The starting design is an 84-residue minibinder set against a SipL SPOCS domain-containing protein from Thermoanaerobacteraceae.

Target sequence, possibly one domain of the protein: MPYYQVDEVVGIGSTQILLVRDITFAVPVYEVIEELFTVNITDCHVCTDKVIFNGAVEKNIVYKTPPGVTGEGTIAYHKEDFTFSGFVTVPGAKPGDKCQIEKAEVGDCRFLIPATPPPYISAKQKFIVDIAIKVIRTLEQPTI

Starting binder sequence: GYDPDGNGFIEAKSPIDVYDHLADSYLFMIRKAKYPNNIRNTVKVIEKLGAVFRRLYPDYPEAERKRFYAKLEEYMQKGEEKLQ

Modelled complex:
């Protein structure tokens, strides 16, 4: 009897991960122009009722350095890459099920907290990574 | 310099050099990406990078602007191709 495969959604789990980073800039910061985040999940593994995962954040902070004697500054950036790990609860998940990344991003709740007024060389940064993972089970169905 | 696995700093004499280096970093991330969501998010960041540059430097020399926008379009297209 011939068969075809059908994917069934077992469930979706989500979590939020708070990350706190201490930053030392190579040169003093006069003004932050942009904070750019990219979140990449590097692997996920389905366990009973959960999915474990590893990820990485690439963070780029584009900023102006202090103005010189002529009142001009330069543009610089600070790049920081780091890893994180976590899990989501997905009731009904089983080993052998597949995981799909539905969301992996830095949300709007984020802060850069300079140690001093400008110009500064250190700051504390707080942000939340939002993770959502879907679990899928492949089933065989008869074609008839 | 560019360091895909570490921390970096570039102080550039020209603003576009910073944005060029960031774009190259994002292409590298597209190449490494294992999951479609990673690729989609990185393509969005490349688009944002272009929008920020266009807003801050609308009168930057035209030849440099056109080269940079063409680079970003190429990199976003490579991301879309990988999603296929």
């Amino acid at each position: 009897m011939p068969y075809y495969q059908v994917d069934e959604v077992v469930g979706i789990g989500s979590t939020q991960i708070l990350l706190v980073r201490d930053i030392t800039f190579a040169v003093p910061v006069y003004e932050v122009i942009e904070e750019l985040f990219t979140v990449n999940i590097t692997d996920c593994h389905v366990c009973t009722d959960k999915v474990i995962f590893n990820g990485a954040v690439e963070k780029n902070i584009v900023y102006k350095t202090p103005p010189g004697v002529t009142g001009e500054g330069t543009i610089a950036y600070h790049k920081e890459d780091f890893t994180f790990s976590g899990f989501v609860t997905v009731p009904g998940a089983k080993p052998g099920d597949k995981c799909q990344i539905e969301k992996a991003e830095v949300g709007d709740c984020r802060f850069l907290i300079p140690a001093t007024p400008p110009p500064y060389i250190s700051a504390k940064q707080k942000f939340i990574v939002d993770i959502a993972i879907k679990v899928i089970r492949t089933l065989e169905q008869p074609t008839i | 310099g560019y360091d895909p696995d570490g921390n970096g700093f570039i102080e550039a004499k020209s603003p576009i050099d910073v944005y060029d280096h960031l774009a190259d970093s994002y292409l590298f991330m597209i190449r490494k990406a294992k999951y479609p969501n990673n690729i989609r998010n990185t393509v969005k960041v490349i688009e944002k990078l272009g929008a920020v540059f266009r807003r801050l430097y609308p009168d930057y020399p035209e030849a440099e602007r056109k080269r940079f926008y063409a680079k970003l379009e190429e990199y976003m297209q490579k991301g879309e191709e990988k999603l296929q």

The binder's first strand pairs with a target strand, with backbone hydrogen bonds from binder G8, I10 and A12 to target K79, Y77 and I75. Helix 1 lies across the target's strands, meeting I75, Y77, N60 and E58. A loop and helix 2 extend the interface from target I41 and I101 to target E34.

All structures here are computed, and every gain, loss or neutral result is likewise an estimate from computation rather than a measurement. Each candidate is made from and compared with the working design, the best binder so far. Mutated positions always belong to the binder.

## Candidate 1

What follows from changing K to V at position 48, in helix 2?

Prediction: The mutation is predicted to be tolerated, and the working design stays as it is. Binder K48 forms a salt bridge with target E34 and rests against L36, while valine only grazes both. The lysine also sits near target R110, so losing an attraction may be offset by relieving a repulsion.

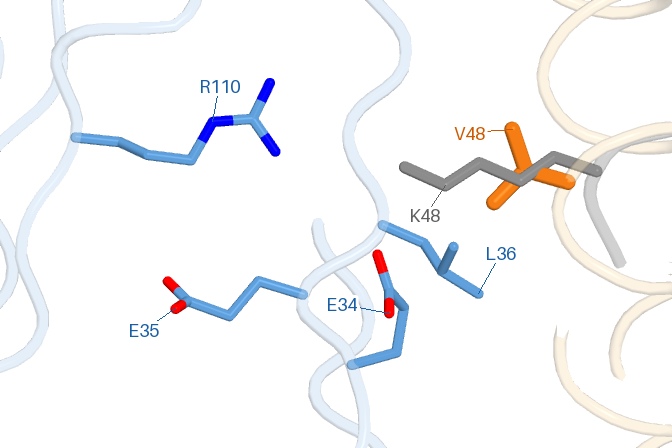
K to V at position 48, with the old side chain gray, the new one orange, and target E34, E35, L36 and R110 blue. Only one of the repeated predictions is pictured each time, with dashes for its possible hydrogen bonds; only those that persist from model to model count as bonds in the text.

## Candidate 2

How does helix 2 respond to V to E at position 45 together with L to E at position 49?

Prediction: Predicted affinity decreases sharply, and the pair is dropped. Binder V45 lightly touches target F37 and T38, and binder L49 does the same with target L36. The candidate cannot be placed reliably on the target. Charges at these hydrophobic positions may disturb the interface or the binder's own fold.

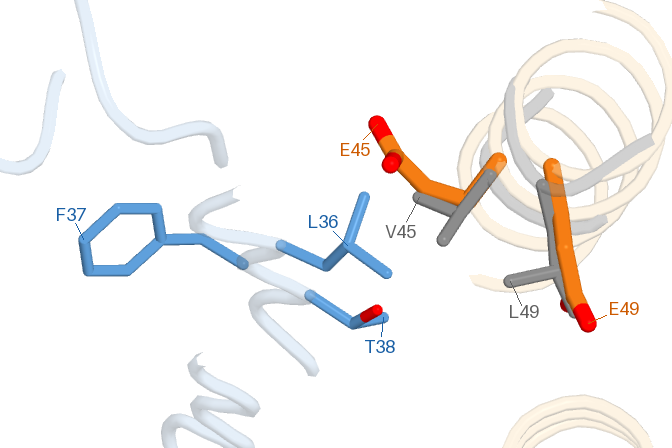
V to E at position 45 and L to E at position 49, laid onto the earlier pose beside target L36, F37 and T38.

## Candidate 3

What about L to P at position 49 alone?

Prediction: This is expected to be a far weaker binder and is set aside. Leucine has only a light contact with target L36, yet its replacement leaves no dependable pose. Proline lacks the backbone NH that a helix uses for hydrogen bonding, so distortion of helix 2 is a likely cause.

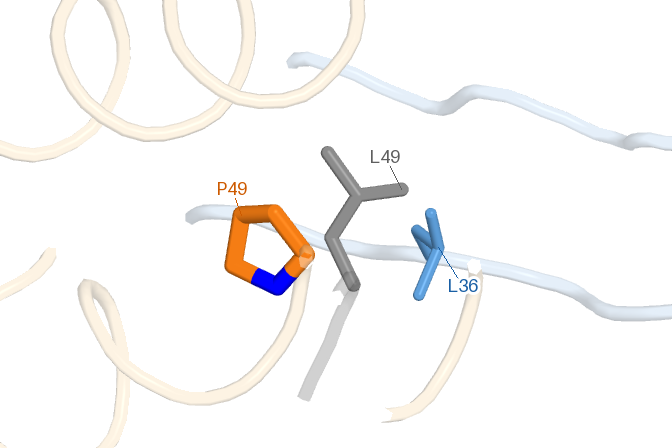
L to P at position 49, laid onto the earlier pose beside target L36.

## Candidate 4

Does N to G at position 7, in the loop before the first strand, matter?

Prediction: Predicted affinity is about the same, so N7 stays. The asparagine lies against target K79 and E80 and hydrogen bonds to the backbone of D81. Glycine merely brushes K79 and D81, and binder N37 loses its bond to target A104. These contacts appear to add little overall.

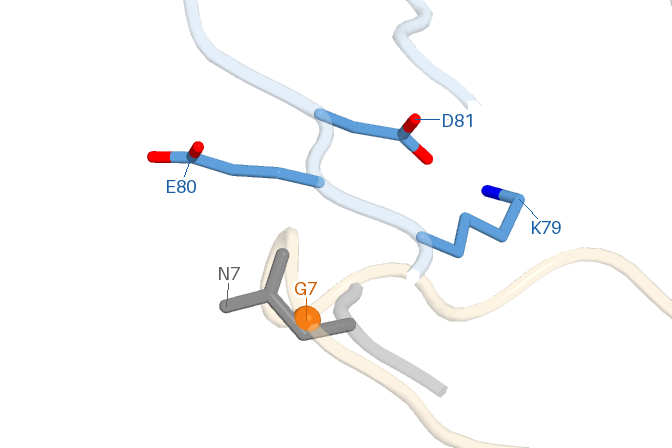
N to G at position 7, with target K79, E80 and D81.

## Candidate 5

What is the effect of two loop mutations, Y to D at position 2 and D to Y at position 5?

Prediction: The modelled interaction is essentially unchanged, and neither is kept. Position 2 has no steady target contact with either residue, and the new binder Y5 only skims target K79. Both positions seem peripheral.

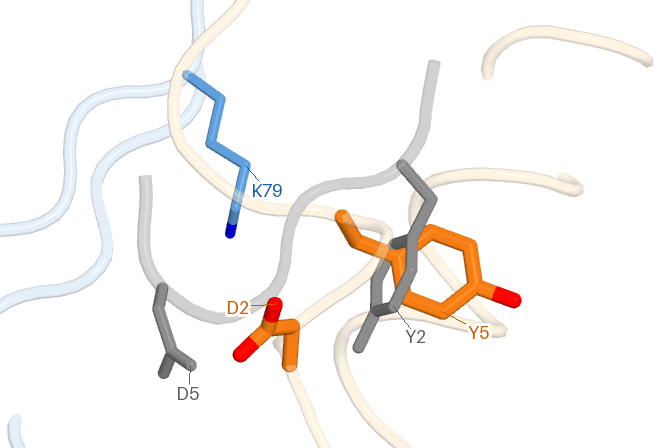
Y to D at position 2 and D to Y at position 5 near target K79, with the old binder laid onto the new pose.

## Candidate 6

How does the binder fare with D to A at position 5, in the loop, and S to A at position 25, in helix 1?

Prediction: The pair is predicted to be tolerated, without replacing the working design. Binder A25 lacks the hydroxyl that bonded to target E58, and binder A5 makes only glancing contact with target K79 and D81. Binder K48 settles against target E34. The lost bond may be worth little because water can satisfy the same groups.

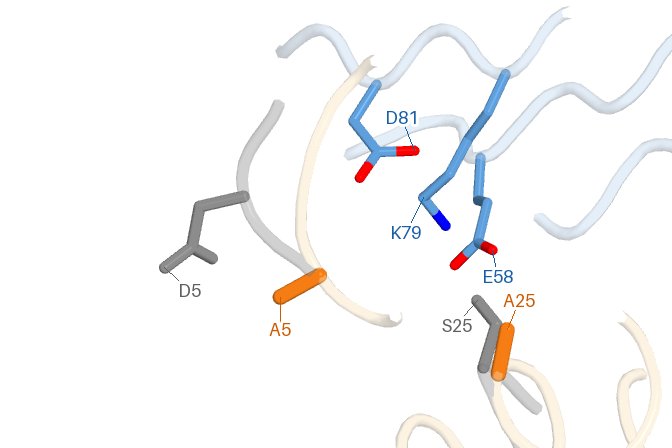
D to A at position 5 and S to A at position 25, with target E58, K79 and D81.

## Candidate 7

What happens with Y to V at position 35, in the loop before helix 2, and V to Y at position 45?

Prediction: Together they are predicted to be severely damaging and are discarded. Binder Y35 lies against target I41, D43, C44 and I101, bonding to the C44 backbone. The candidate has no trustworthy pose. Valine may be too short to replace that ring, or tyrosine may crowd position 45; the two effects cannot be separated.

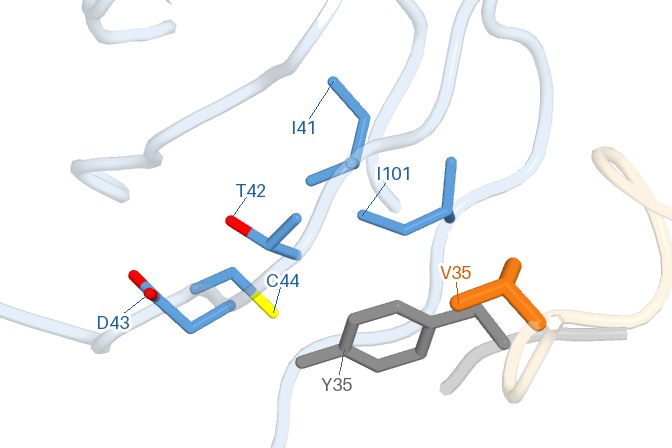
Y to V at position 35, with target I41, T42, D43, C44 and I101.

## Candidate 8

What comes of E to D at position 11, in the strand, with L to G at position 22, in helix 1?

Prediction: The modelled interaction gets weaker, so neither is adopted. The shorter D11 loses the hydrogen bond to target T74. Glycine removes a leucine nestled against target N60 and Y77, and binder P15 loses its contact with target I75. Either mutation could be responsible, and glycine may also loosen the helix.

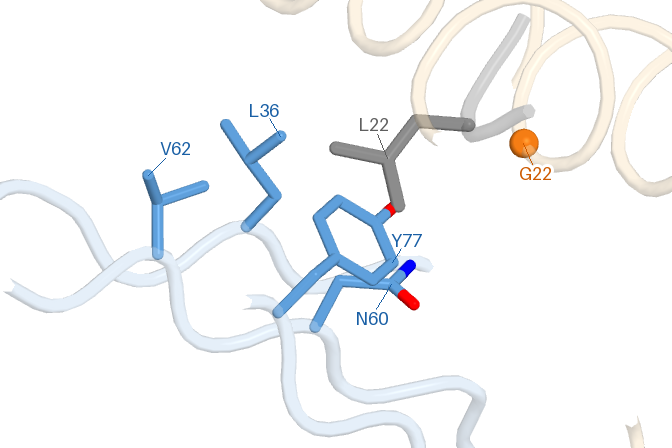
L to G at position 22, with target L36, N60, V62 and Y77.

## Candidate 9

How does I to F at position 10, in the strand, compare?

Prediction: It is predicted to strengthen binding, and F10 enters the working design. Both residues pair through the backbone with target Y77 and lean against it, but an aromatic ring plausibly fits the tyrosine better. The backbones of binder P4 and G6 gain hydrogen bonds to target K79 and D81, although binder Y35 loses its bond to target C44.

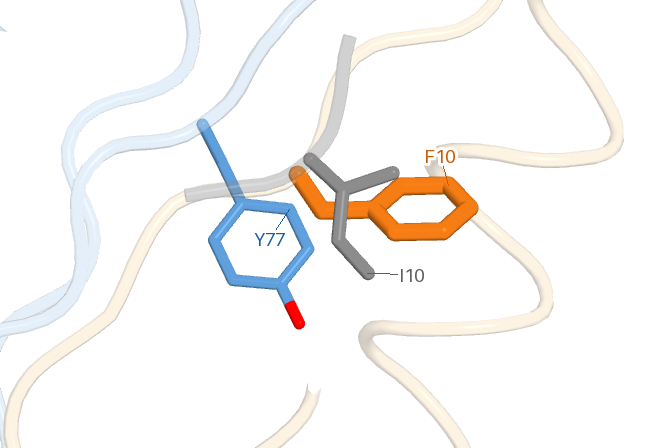
I to F at position 10, with target Y77.

## Candidate 10

What do V to S at position 52 and L to H at position 56, both in helix 2, do together?

Prediction: Predicted affinity increases greatly, and both are carried forward. The old side chains simply rest against target E34 and I33. The new ones keep those contacts and add hydrogen bonds, from S52 to E34 and from H56 to the I33 backbone. This part of the target seems to reward polar partners, though neither mutation can be credited alone. Some contacts elsewhere lapse, including the bond from binder P4 to target K79.

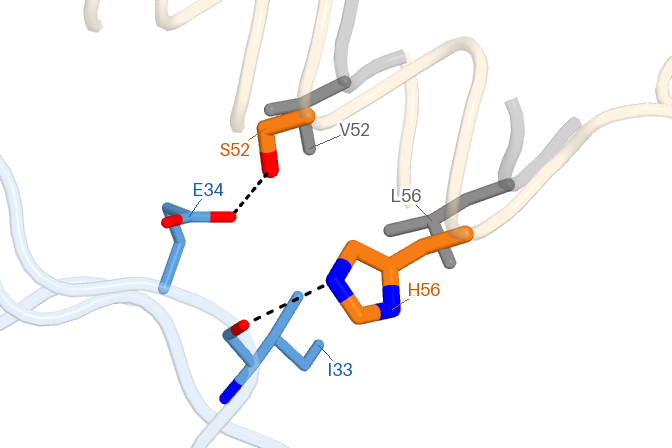
V to S at position 52 and L to H at position 56, with target I33 and E34.

## Candidate 11

What is expected from P to K at position 15, in helix 1?

Prediction: The mutation is predicted to weaken binding greatly, so proline stays. Lysine still meets target I75 and even adds a salt bridge to E72. However, binder E11 and H56 lose their hydrogen bonds to target T74 and I33, and binder Y19 leaves target V62. Proline may set a local geometry on which the wider interface depends.

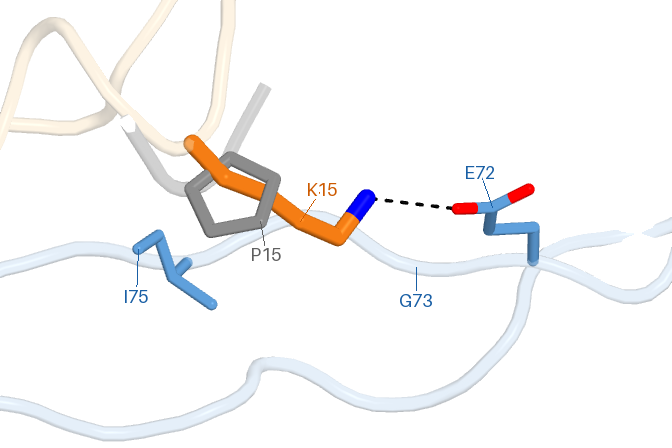
P to K at position 15, with target E72, G73 and I75.

## Candidate 12

How does the strand take G to Y at position 8?

Prediction: This is expected to be a comparable binder, and G8 remains. The backbone bond to target K79 survives, and the ring adds contact with target Y77 and K79. Meanwhile binder F9 and V18 lose touch with target A76, which may cancel the gain.

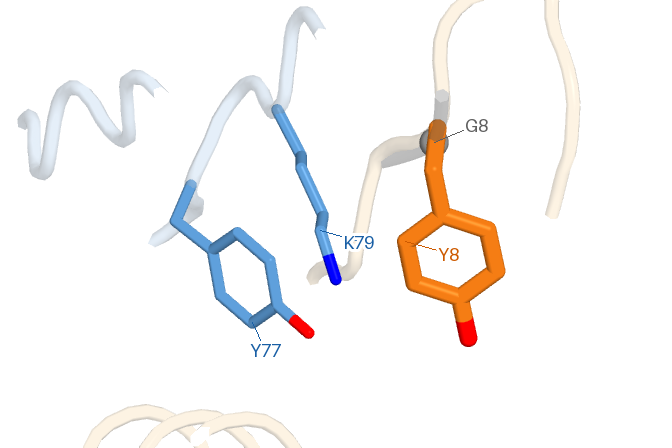
G to Y at position 8, with target Y77 and K79.

## Candidate 13

What if F to I at position 10 restores the original strand residue?

Prediction: Predicted affinity decreases, and F10 is retained. Isoleucine preserves the backbone pairing and contact with target Y77. Binder S25 loses a hydrogen bond to target K79, while binder K48 gains a salt bridge to target E34. The preference for phenylalanine now holds in two backgrounds, supporting the idea of a better fit between rings.

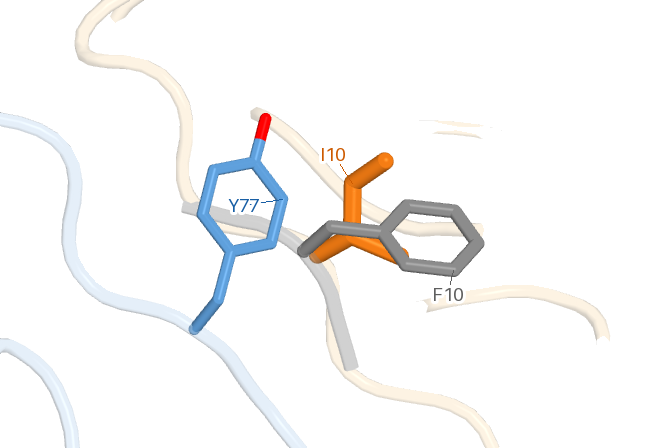
F to I at position 10, with target Y77.

## Candidate 14

Where do E to K at position 11 and P to Y at position 15 lead?

Prediction: The pair is predicted to be damaging and is left behind. Binder K11 bonds to target T65 and the G73 backbone, while binder Y15 covers target G73 to I75 and takes over hydrogen bonding to T74. Yet the backbone bond between binder A12 and target I75 disappears. New side-chain contacts apparently fail to compensate for disturbed strand pairing.

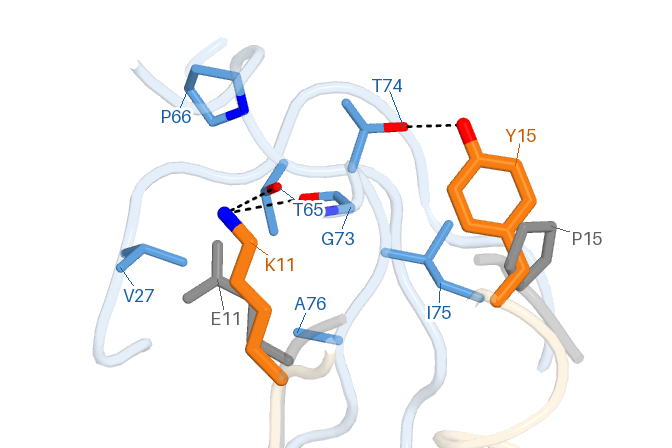
E to K at position 11 and P to Y at position 15, with target residues including T65, G73, T74 and I75.

## Candidate 15

What does F to L at position 9, in the strand, change?

Prediction: The modelled interaction gets weaker, so F9 stays. Its ring sits on a hydrophobic patch of target A26, V27 and A76, whereas leucine only grazes A76 and Y77. Binder E11 also loses its hold on target T74 and A76. Leucine is hydrophobic too, but probably lacks the reach to cover this patch.

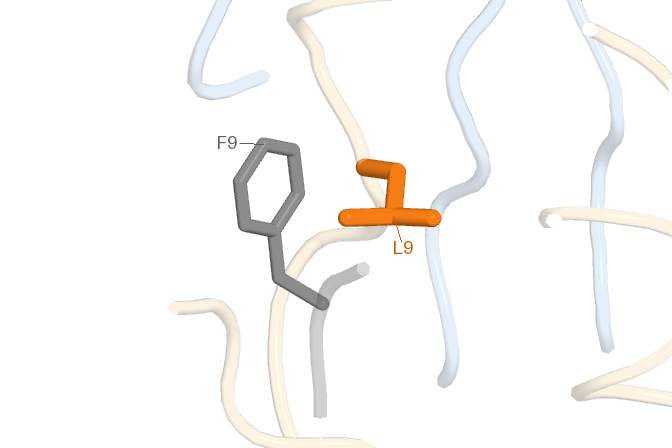
F to L at position 9, with the old binder laid onto the new pose and no target residue near enough to draw.

## Candidate 16

How do P to T at position 15 and L to V at position 49, in helices 1 and 2, play out?

Prediction: A much weaker binder is expected, and neither is kept. Threonine still contacts target I75, and valine, like leucine, just reaches target L36. Elsewhere, binder E11 and A12 lose their bonds to target T74 and I75, and binder Y19 parts from target V62. The resemblance to candidate 11 points to the missing proline, though valine may contribute.

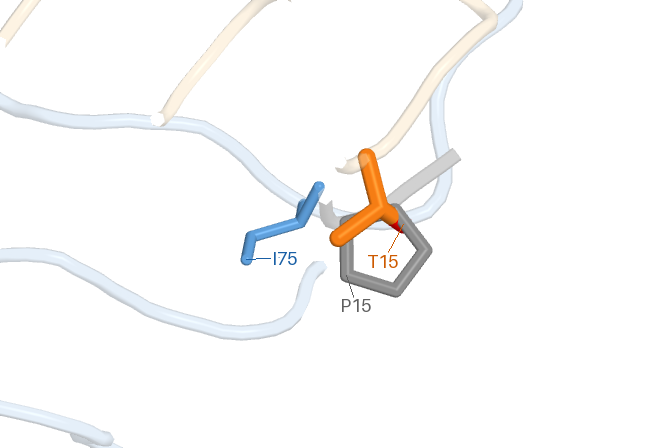
P to T at position 15, with target I75.

## Candidate 17

What results from Y to M at position 35, in the loop, and N to I at position 37, in helix 2?

Prediction: The pair is predicted to be advantageous, and both join the working design. Binder M35 keeps the tyrosine's contact with target I41 but not with T42. Binder I37 meets target I101 as asparagine did, and binder V45 gains contact with target T38. Nonpolar side chains may suit the two target isoleucines better, but the contacts do not clearly explain the gain or divide it between the mutations.

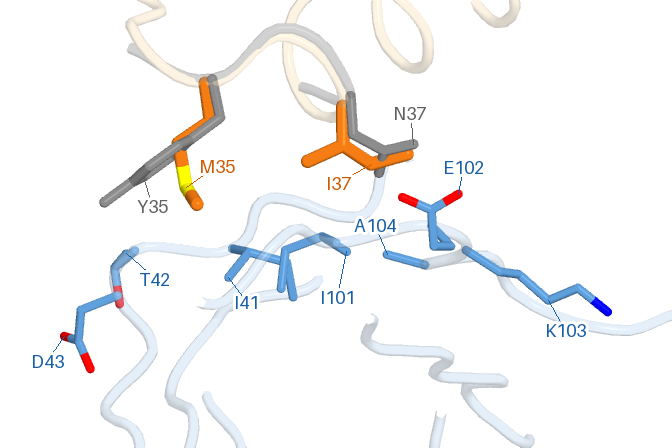
Y to M at position 35 and N to I at position 37, with target residues including I41, T42 and I101.

## Candidate 18

What about N to V at position 41 with T to S at position 42, both in helix 2?

Prediction: They are predicted to weaken binding and are not carried forward. Binder N41 hydrogen bonds to the backbones of target V39 and A104, which a valine side chain cannot do; it leans on target T38 instead. Binder S42 gives up the threonine's faint contacts, and binder M35 slips off target I41. The lost amide is the likeliest cause, though it is not tested alone.

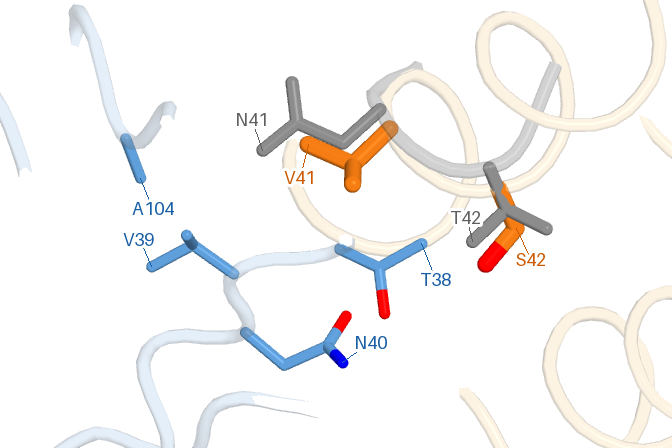
N to V at position 41 and T to S at position 42, with target T38, V39, N40 and A104.

## Candidate 19

Does E to Q at position 11, in the strand, make a difference?

Prediction: Predicted affinity holds about level, and E11 stays. Glutamine keeps the hydrogen bond to target T74 and the contacts with T74 and A76. Length and hydrogen bonding therefore seem to matter more here than negative charge.

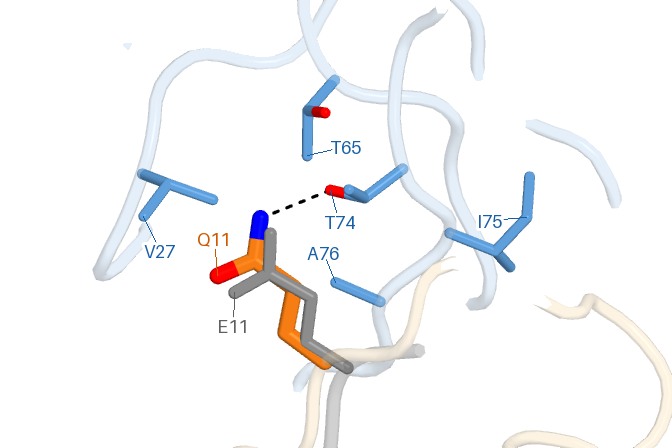
E to Q at position 11, with target V27, T65, T74, I75 and A76.

## The resulting design

The best design overall is candidate 17, expected to be a far stronger binder than the start. It carries I to F at position 10, Y to M at position 35, N to I at position 37, V to S at position 52 and L to H at position 56, and its modelled interface is a confident one.

Final binder sequence: GYDPDGNGFFEAKSPIDVYDHLADSYLFMIRKAKMPINIRNTVKVIEKLGASFRRHYPDYPEAERKRFYAKLEEYMQKGEEKLQ

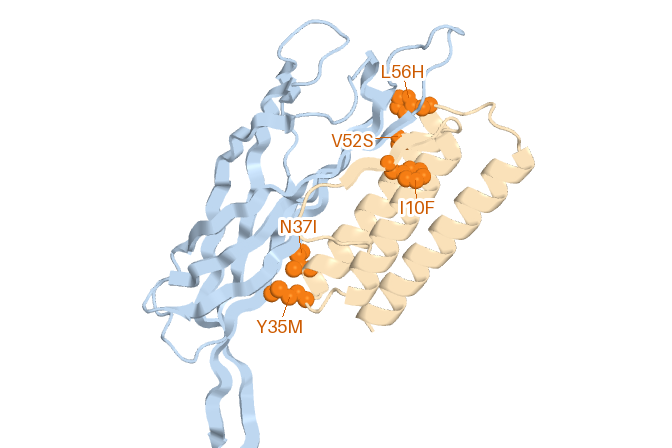
The whole final complex, with the target pale blue, the binder pale orange and the side chains that differ from the start as orange spheres.

## What this target wants

The predictions favor a binder strand whose positions 8, 10 and 12 pair with the backbone of target K79, Y77 and I75. Phenylalanine is preferred at position 9, over target A26, V27 and A76, and at position 10, beside target Y77. Glutamate or glutamine at position 11 reaches target T74. In helix 1, the favored design keeps P15 against target I75 and L22 against target N60 and Y77.

Farther along, the evidence comes mostly from paired mutations. It favors nonpolar M35 and I37 facing target I41 and I101, an asparagine at position 41 for the backbone of target V39 and A104, and hydrogen-bonding S52 and H56 for target E34 and I33. Binder positions 2, 5, 7, 25 and 48 accept the substitutions tried, as does position 8 with its backbone bond intact.

The predictions disfavor replacing binder P15, trading the rings at positions 9 and 10 for smaller aliphatic side chains, and putting proline at position 49. Positions 45 and 49 are best left as valine and leucine, since every candidate altering either is predicted to bind far more weakly. An added salt bridge or side-chain contact appears to be a poor trade when it costs hydrogen bonds along the paired strands.